The target is chorismate mutase from Selenomonadaceae.

Target sequence: MQGIRGAITVENDTKEEIIVAVQKMLKSILSENDITSEDIGAAIFSATDDIKSAFPAFAARQLPGWNLVPLFDAQQLDIENSIRKCIRVLLLVNTDKTQKEIKHIYLGRAATLRPDIH

Starting minibinder sequence: SSMFMGATEEELEEAMKIFQKAMEVLEEELEEEGDEMSDDEIEDIEQFMEEIAMFMMELEEQMENS

The two are predicted to dock like this:
């Protein structure tokens, strides 16, 4: 079992932007790592305290095939210098890929977390 | 008064296994690839680990009361 990390930002704290952003991040993770929702053992989300308009898990539950995936919204910490309006996820995935073969997905302003991978 | 209110003992145990596995996975990533990570990525992983640890503490309290 491997962990796949993702992060994305929104420009505005709205339900619509949060849903679109979370779904984009999850689709990118699944596509880039050649997995389907059936390979996911759990998804654990975290969001900065300026994300108040929707739970990330709510956005994930709307995706086809995600109804049986265990979803959790972590209580976020207010860390100084963290990226604002940021949603993060850890997927626990059943895969034959090694850690070095896993592609973590950093979108929007969250891309600055890994400037080395562009 | 916790996010696990109303959960069965079985549901609490399954959540604990999930969080334990998540913690294990993140720890292994830091051990094996931490030297190649930016400081910002390391901080994000450590923040996620702390948030998971808080969930696990809530689960333990709930399991004591069940």
């Amino acid at each position: 079992m491997q962990g796949i990390r993702g992060a994305i930002t929104v420009e505005n704290d709205t339900k619509e932007e949060i849903i679109v952003a979370v779904q984009k991040m999850l689709k990118s993770i699944l596509s880039e790592n050649d997995i389907t929702s059936e390979d996911i053992g759990a998804a654990i989300f975290s969001a900065t305290d300026d994300i108040k308009s929707a739970f990330p898990a709510f956005a994930a539950r709307q995706l086809p095939g995600w109804n049986l995936v265990p979803l959790f919204d972590a209580q976020q910490l207010d860390i100084e210098n963290s990226i604002r309006k940021c949603i993060r996820v850890l997927l626990l995935v059943n895969t034959d890929k090694t850690q070095k073969e896993i592609k973590h997905i950093y979108l929007g302003r969250a891309a600055t977390l890994r400037p080395d991978i562009h | 008064s916790s996010m696990f209110m109303g959960a069965t003992e079985e549901e609490l145990e399954e959540a604990m296994k999930i969080f334990q596995k998540a913690m294990e996975v993140l720890e292994e990533e830091l051990e094996e690839e931490g030297d190649e990570m930016s400081d910002d990525e390391i901080e994000d992983i450590e923040q996620f680990m702390e948030e998971i640890a808080m969930f696990m503490m809530e689960l333990e309290e709930q399991m004591e009361n069940s």

All structures and binding effects described here came from computation, not from experimental measurement.

## Variant 1: D44R + E50I

Both replacements lay in the binder's second helix, where D44 formed a salt bridge with target R88 and E50 rested against target L77. The pair was predicted to leave binding about the same, and the starting design remained the parent sequence. I50 kept the L77 contact, while R44 lay against target R88 and L113 despite the neighboring positive charge. This suggested that the original salt bridge was dispensable.

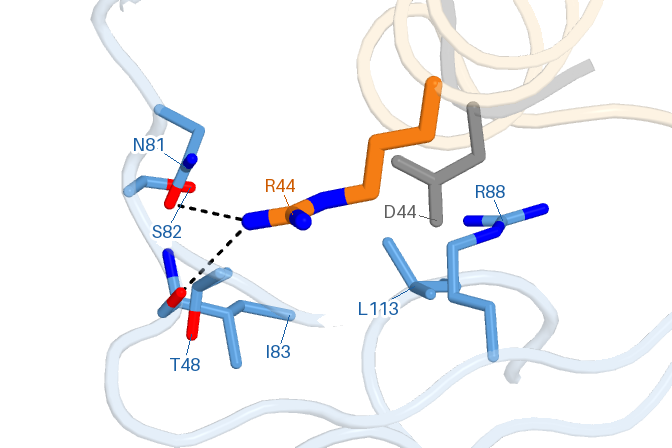
D44R near target R88 and L113, with the old side chain in gray, the new one in orange and target residues in blue. These views use one predicted model apiece and draw its polar contacts as dashes; the text follows the consensus of the predictions, so the two can differ.

## Variant 2: A22Y + E58T

Binder A22, in the first helix, touched target L92, whereas E58, in the second, had no lasting contact. The result was a large predicted loss, and the variant was dropped. No reliable binding arrangement emerged. Tyrosine may have been too bulky for the space alanine occupied, although an effect of E58T could not be excluded.

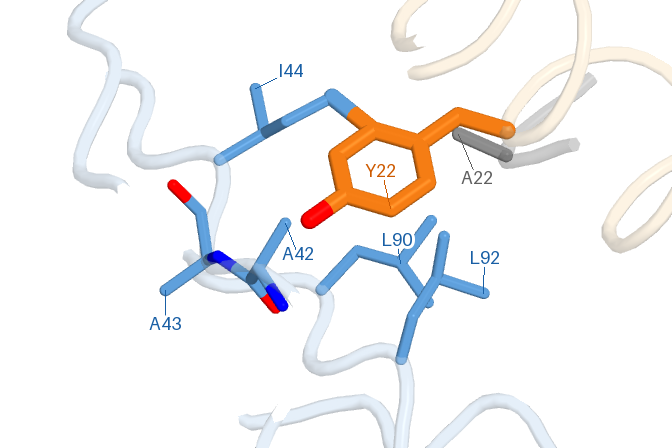
A22Y near target A42, I44, L90 and L92.

## Variant 3: I18E + E33S

In the binder's first helix, I18 lay against target A42, P70 and F72, and E33 grazed target Q99 and K100. These replacements were predicted to be tolerated, without displacing the parent sequence. E18 retained A42 and F72 but lost P70, while S33 and binder E32 hydrogen-bonded to Q99. The new polar contacts may have offset a poorer hydrophobic fit.

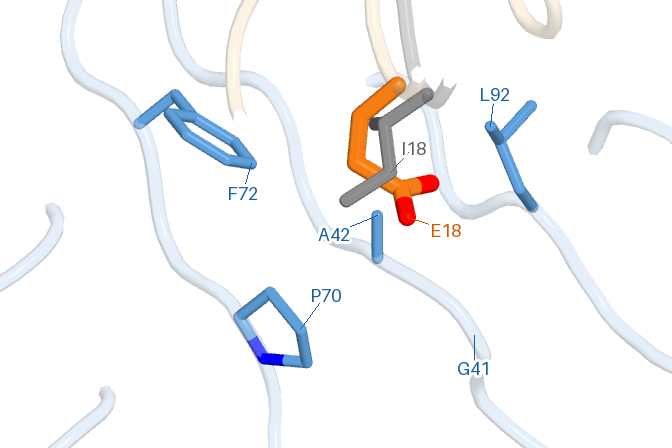
I18E near target A42, P70 and F72.

## Variant 4: V25I + F48M

Binder V25, in the first helix, touched target L92. F48, in the second, covered target strand residues I44, S46, R88, V89 and L90. Predicted binding hardly changed, so neither replacement was kept. I25 shifted to target M1 and Q2, and M48 retained only R88 and L90. An aromatic ring thus appeared unnecessary at position 48.

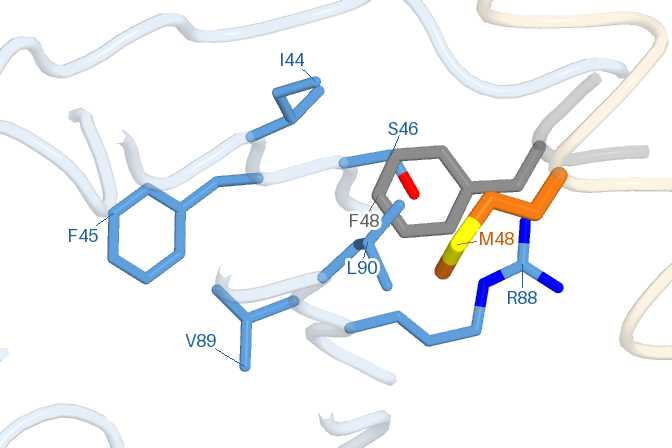
F48M near target I44, S46, R88, V89 and L90.

## Variant 5: A22W

This time binder A22, the neighbor of target L92, was replaced alone. Tryptophan was predicted to impair binding severely and was discarded. The binder could no longer be placed with confidence. Together with the tyrosine variant, this suggested that large, rigid rings did not fit between the helix and the target's strands here.

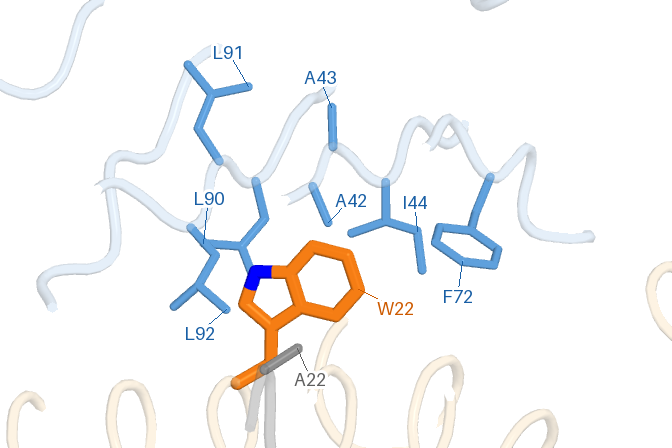
A22W near target I44, F72, L90 and L92.

## Variant 6: E29R + E36K

Binder E29, in the first helix, formed a salt bridge with target R5 and a hydrogen bond to target H104. E36 had no persistent partner. The two charge reversals were predicted to be damaging and were not retained. The binder adopted a different pose, with R29 only brushing target M1, Q2 and Q99 and K36 still unengaged. Exchanging attraction to R5 for repulsion was a plausible cause, though E29R was not tested alone.

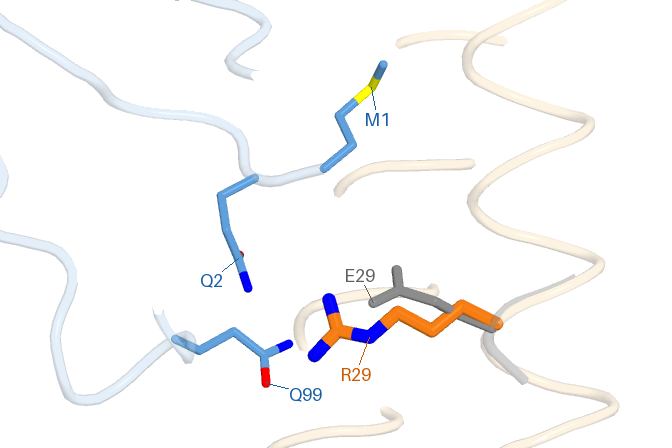
E29R near target M1, Q2 and Q99, with the old binder laid onto the new pose.

## Variant 7: A22I + I45T

Binder A22 contacted target L92, and I45, in the second helix, leaned against target R5. A large predicted loss followed, leaving the parent sequence in place. The modelled placement was too uncertain to read contacts from. Threonine offers less nonpolar surface than isoleucine and favors helices less, but the effect of I45T could not be separated from the added bulk at position 22.

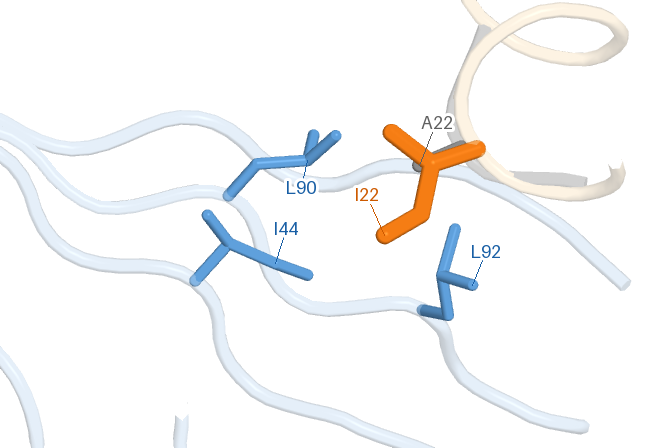
A22I near target I44, L90 and L92.

## Variant 8: M3Q + E33Q

M3, in the binder's N-terminal loop, made only glancing contact with target D73, as did binder E33 with target Q99 and K100. The two glutamines were predicted to improve binding, and this variant became the parent sequence.

Q3 lay against target F72 and D73 and hydrogen-bonded to the D73 backbone, while binder F4 also settled against F72. Q33 rested on Q99 and hydrogen-bonded to it. Glutamine's amide can both donate and accept hydrogen bonds, which may have secured these peripheral positions, though neither replacement could be credited separately.

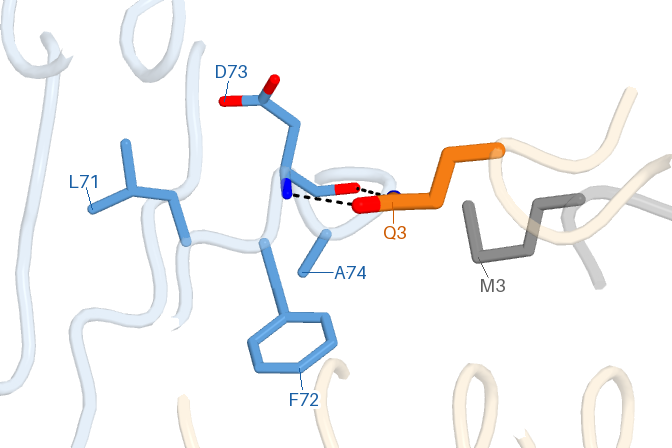
M3Q near target F72, D73 and A74.

## Variant 9: I18Q + E28P

Both positions were in the binder's first helix, I18 against target A42, P70 and F72, and E28 just within reach of target Q99. The combination was predicted to be highly damaging and was set aside. Q18 kept A42 and F72, much as the tolerated glutamate had, and P28 stayed marginal. Proline was therefore the likelier cause, since it lacks the backbone hydrogen-bond donor that a helix needs.

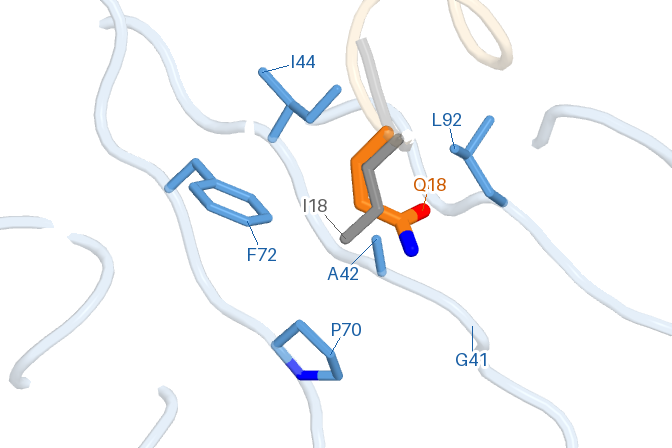
I18Q near target A42, P70 and F72.

## Variant 10: D40H + F55D

In the binder's second helix, D40 skimmed target T112 and L113, and F55 lay against target D73 and A74. Neither a predicted gain nor a predicted loss resulted, and the parent sequence stood. H40 remained peripheral. D55 kept A74 and hydrogen-bonded to the backbone of target Q75, perhaps compensating for the missing ring.

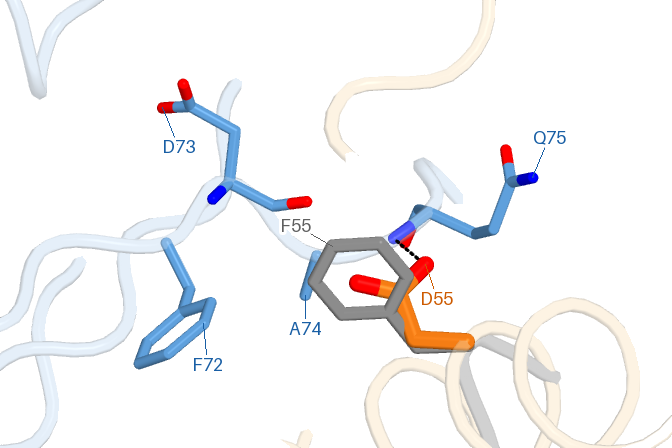
F55D near target D73, A74 and Q75.

## Variant 11: F55M

Binder F55, beside target D73 and A74, was next replaced on its own. Methionine was predicted to be advantageous and joined Q3 and Q33 in the parent sequence.

M55 touched only A74. Elsewhere, binder D44 gained a salt bridge with target R5, and binder M54 lost touch with target L77. A flexible, helix-friendly side chain may have let the helix settle more comfortably, but the local contacts alone did not explain the result.

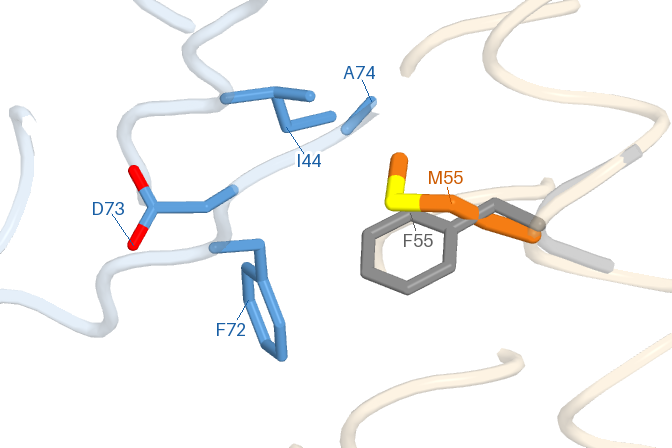
F55M near target F72, D73 and A74.

## Variant 12: I18L

Here leucine replaced binder I18, which sat against target A42, P70 and F72. The exchange was predicted to be neutral and was not adopted. L18 preserved the same contacts, suggesting that this hydrophobic patch was indifferent to where the side chain branched.

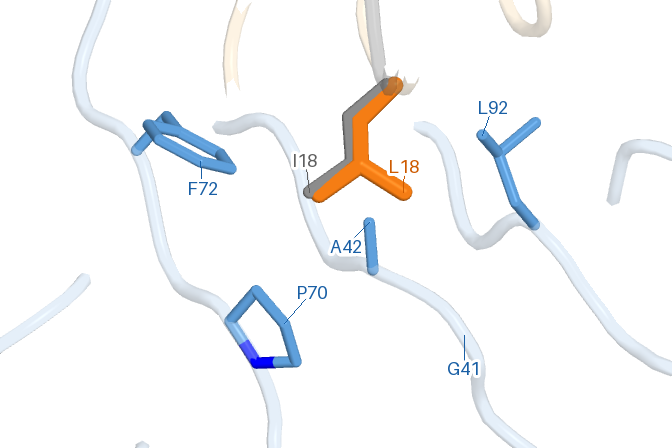
I18L near target A42, P70 and F72.

## Variant 13: Q33E + F48M

Binder Q33 hydrogen-bonded to target Q99, while F48 contacted target I44, R88, V89 and L90. Binding was predicted to stay much the same, so the parent sequence kept both residues. E33 still touched Q99 but lost the hydrogen bond, and M48 retained R88 and V89. That hydrogen bond appeared nonessential, at least alongside M48.

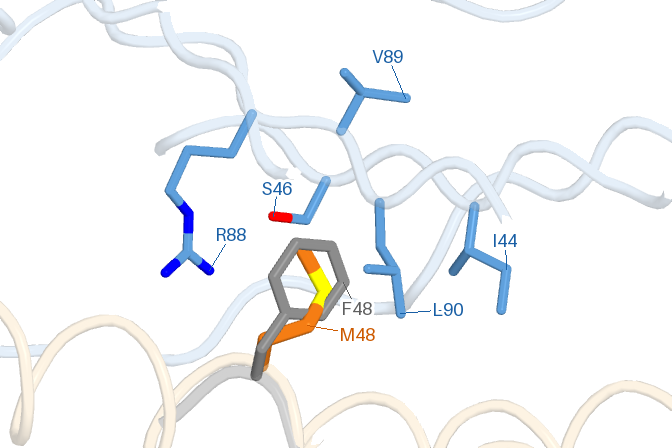
F48M near target I44, R88, V89 and L90.

## Variant 14: E32R + D44N

Binder E32, in the first helix, had faint contact with target Q99. D44 by now formed salt bridges with target R5 and R88 and a hydrogen bond to target Y106. The variant was predicted to be tolerated but was not carried forward. R32 lay against Q99, and N44 hydrogen-bonded to R88 and touched target L113. These contacts may have made up for the lost salt bridges.

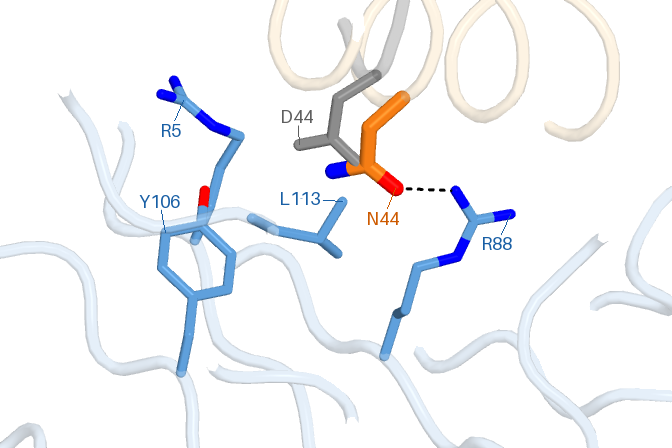
D44N near target R5, R88, Y106 and L113.

## Variant 15: A22I + Q33H

Binder A22 still touched target L92, and Q33 still hydrogen-bonded to target Q99. The replacements had little predicted effect, and the parent sequence was retained. I22 reached target I44 and L90 as well as L92, and H33 preserved the hydrogen bond. Position 22 could thus hold an aliphatic residue larger than alanine. This made I45T more suspect in variant 7, although the parent sequence had changed since then.

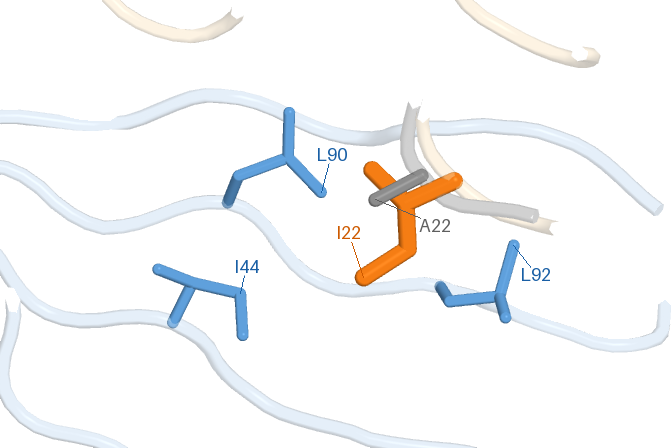
A22I near target I44, L90 and L92.

## Variant 16: D44E + F48M

These positions lay a turn apart in the binder's second helix. D44 engaged target R5, R88 and Y106, and F48 covered target I44, R88, V89 and L90. Together the replacements gave a predicted gain, and both entered the parent sequence.

E44 gave up the R88 salt bridge, kept the R5 salt bridge and Y106 hydrogen bond, and now also lay against Y106. M48 contacted R5 and L90. The longer acid and flexible methionine may have fitted better around R5. F48M had been part of two neutral variants, which pointed to D44E or the pairing, but D44E was never tested alone.

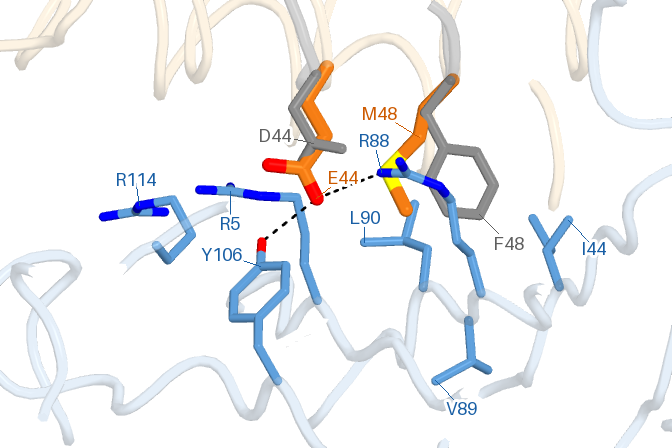
D44E + F48M near target R5, R88, L90 and Y106.

## Variant 17: V25I + E28R

In the binder's first helix, V25 rested on target L92 and E28 grazed target Q99. Predicted binding was essentially unchanged, and neither replacement was taken up. I25 moved to target M1 and Q2, while R28 hydrogen-bonded to Q2 and the M1 backbone. These bonds may have been too exposed to water to add much.

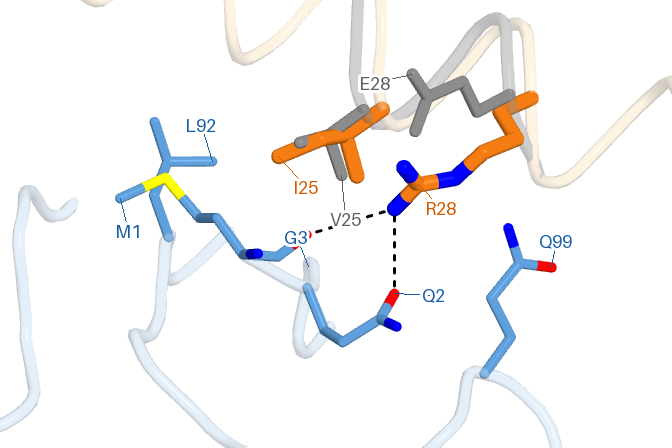
V25I + E28R near target M1, Q2, L92 and Q99.

## Variant 18: V25I

The replacement of binder V25, next to target L92, was then made alone. It was predicted to be tolerated, with no advantage over the parent sequence, which was kept. I25 again contacted target M1 and Q2, and binder K21 lost its L92 contact. The extra carbon seemed to redistribute the packing without improving it.

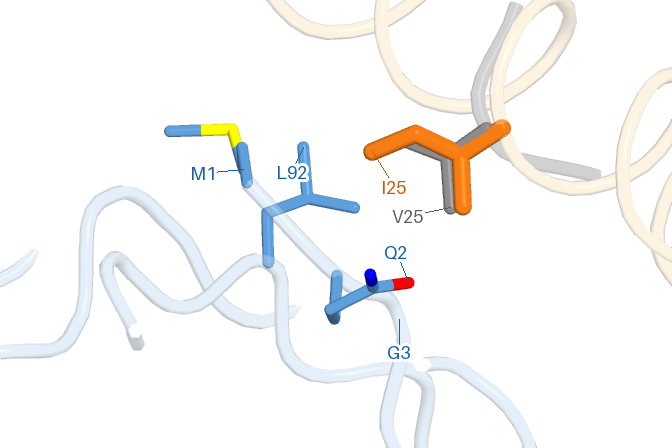
V25I near target M1, Q2 and L92.

## Variant 19: E32N + E41R

Binder E32 lay against target Q99, and E41, in the second helix, formed salt bridges with target R5 and R114. This pair was predicted to impair binding greatly and was rejected. No dependable complex was obtained. Placing an arginine beside two target arginines was the likeliest cause, especially as position 32 had accepted a replacement earlier, but E32N may have contributed.

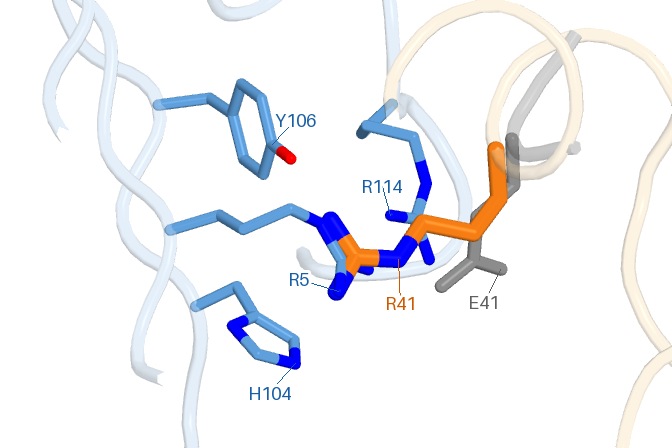
E41R near target R5, Y106 and R114, with the variant laid onto the earlier design's pose.

## The resulting design

The best design overall was variant 16, carrying M3Q + E33Q + D44E + F48M + F55M. It showed a large predicted gain over the starting design, with a confidently modelled interface.

Final sequence: SSQFMGATEEELEEAMKIFQKAMEVLEEELEEQGDEMSDDEIEEIEQMMEEIAMMMMELEEQMENS

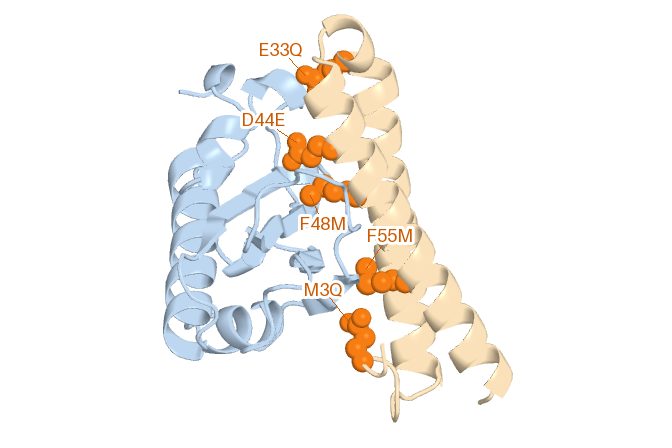
The whole final complex, with the target in pale blue, the binder in pale orange and side chains that differ from the start as orange spheres.

## What the predictions favor

The predictions favored a nonpolar binder face over the target's strands. Binder F4, A15, I18 and F19 gathered around target F72, while A22, V25, L26, M48 and I52 covered target I44, L90 and L92. Position 22 suited alanine and could accept isoleucine, and positions 18 and 25 tolerated similar aliphatic residues. Flexible methionine was favored over phenylalanine at 55 and, together with E44, at 48.

Around target R5, the predictions favored acidic side chains at binder positions 29, 41 and 44, with nonpolar I45 alongside. E41 also paired with target R114 and E44 with target Y106, although position 44 accepted other chemistry. Binder Q47, E50 and E51 lined target L77, with E51 hydrogen-bonding to its backbone and to target S46. At the edges, glutamines at binder positions 3 and 33 were jointly favored, reaching the target's D73 backbone and Q99.

The features to avoid, according to these predictions, were large aromatic rings at binder position 22 and, less certainly because they came in paired replacements, positive charge at 29 or 41, proline within the first helix and threonine at 45.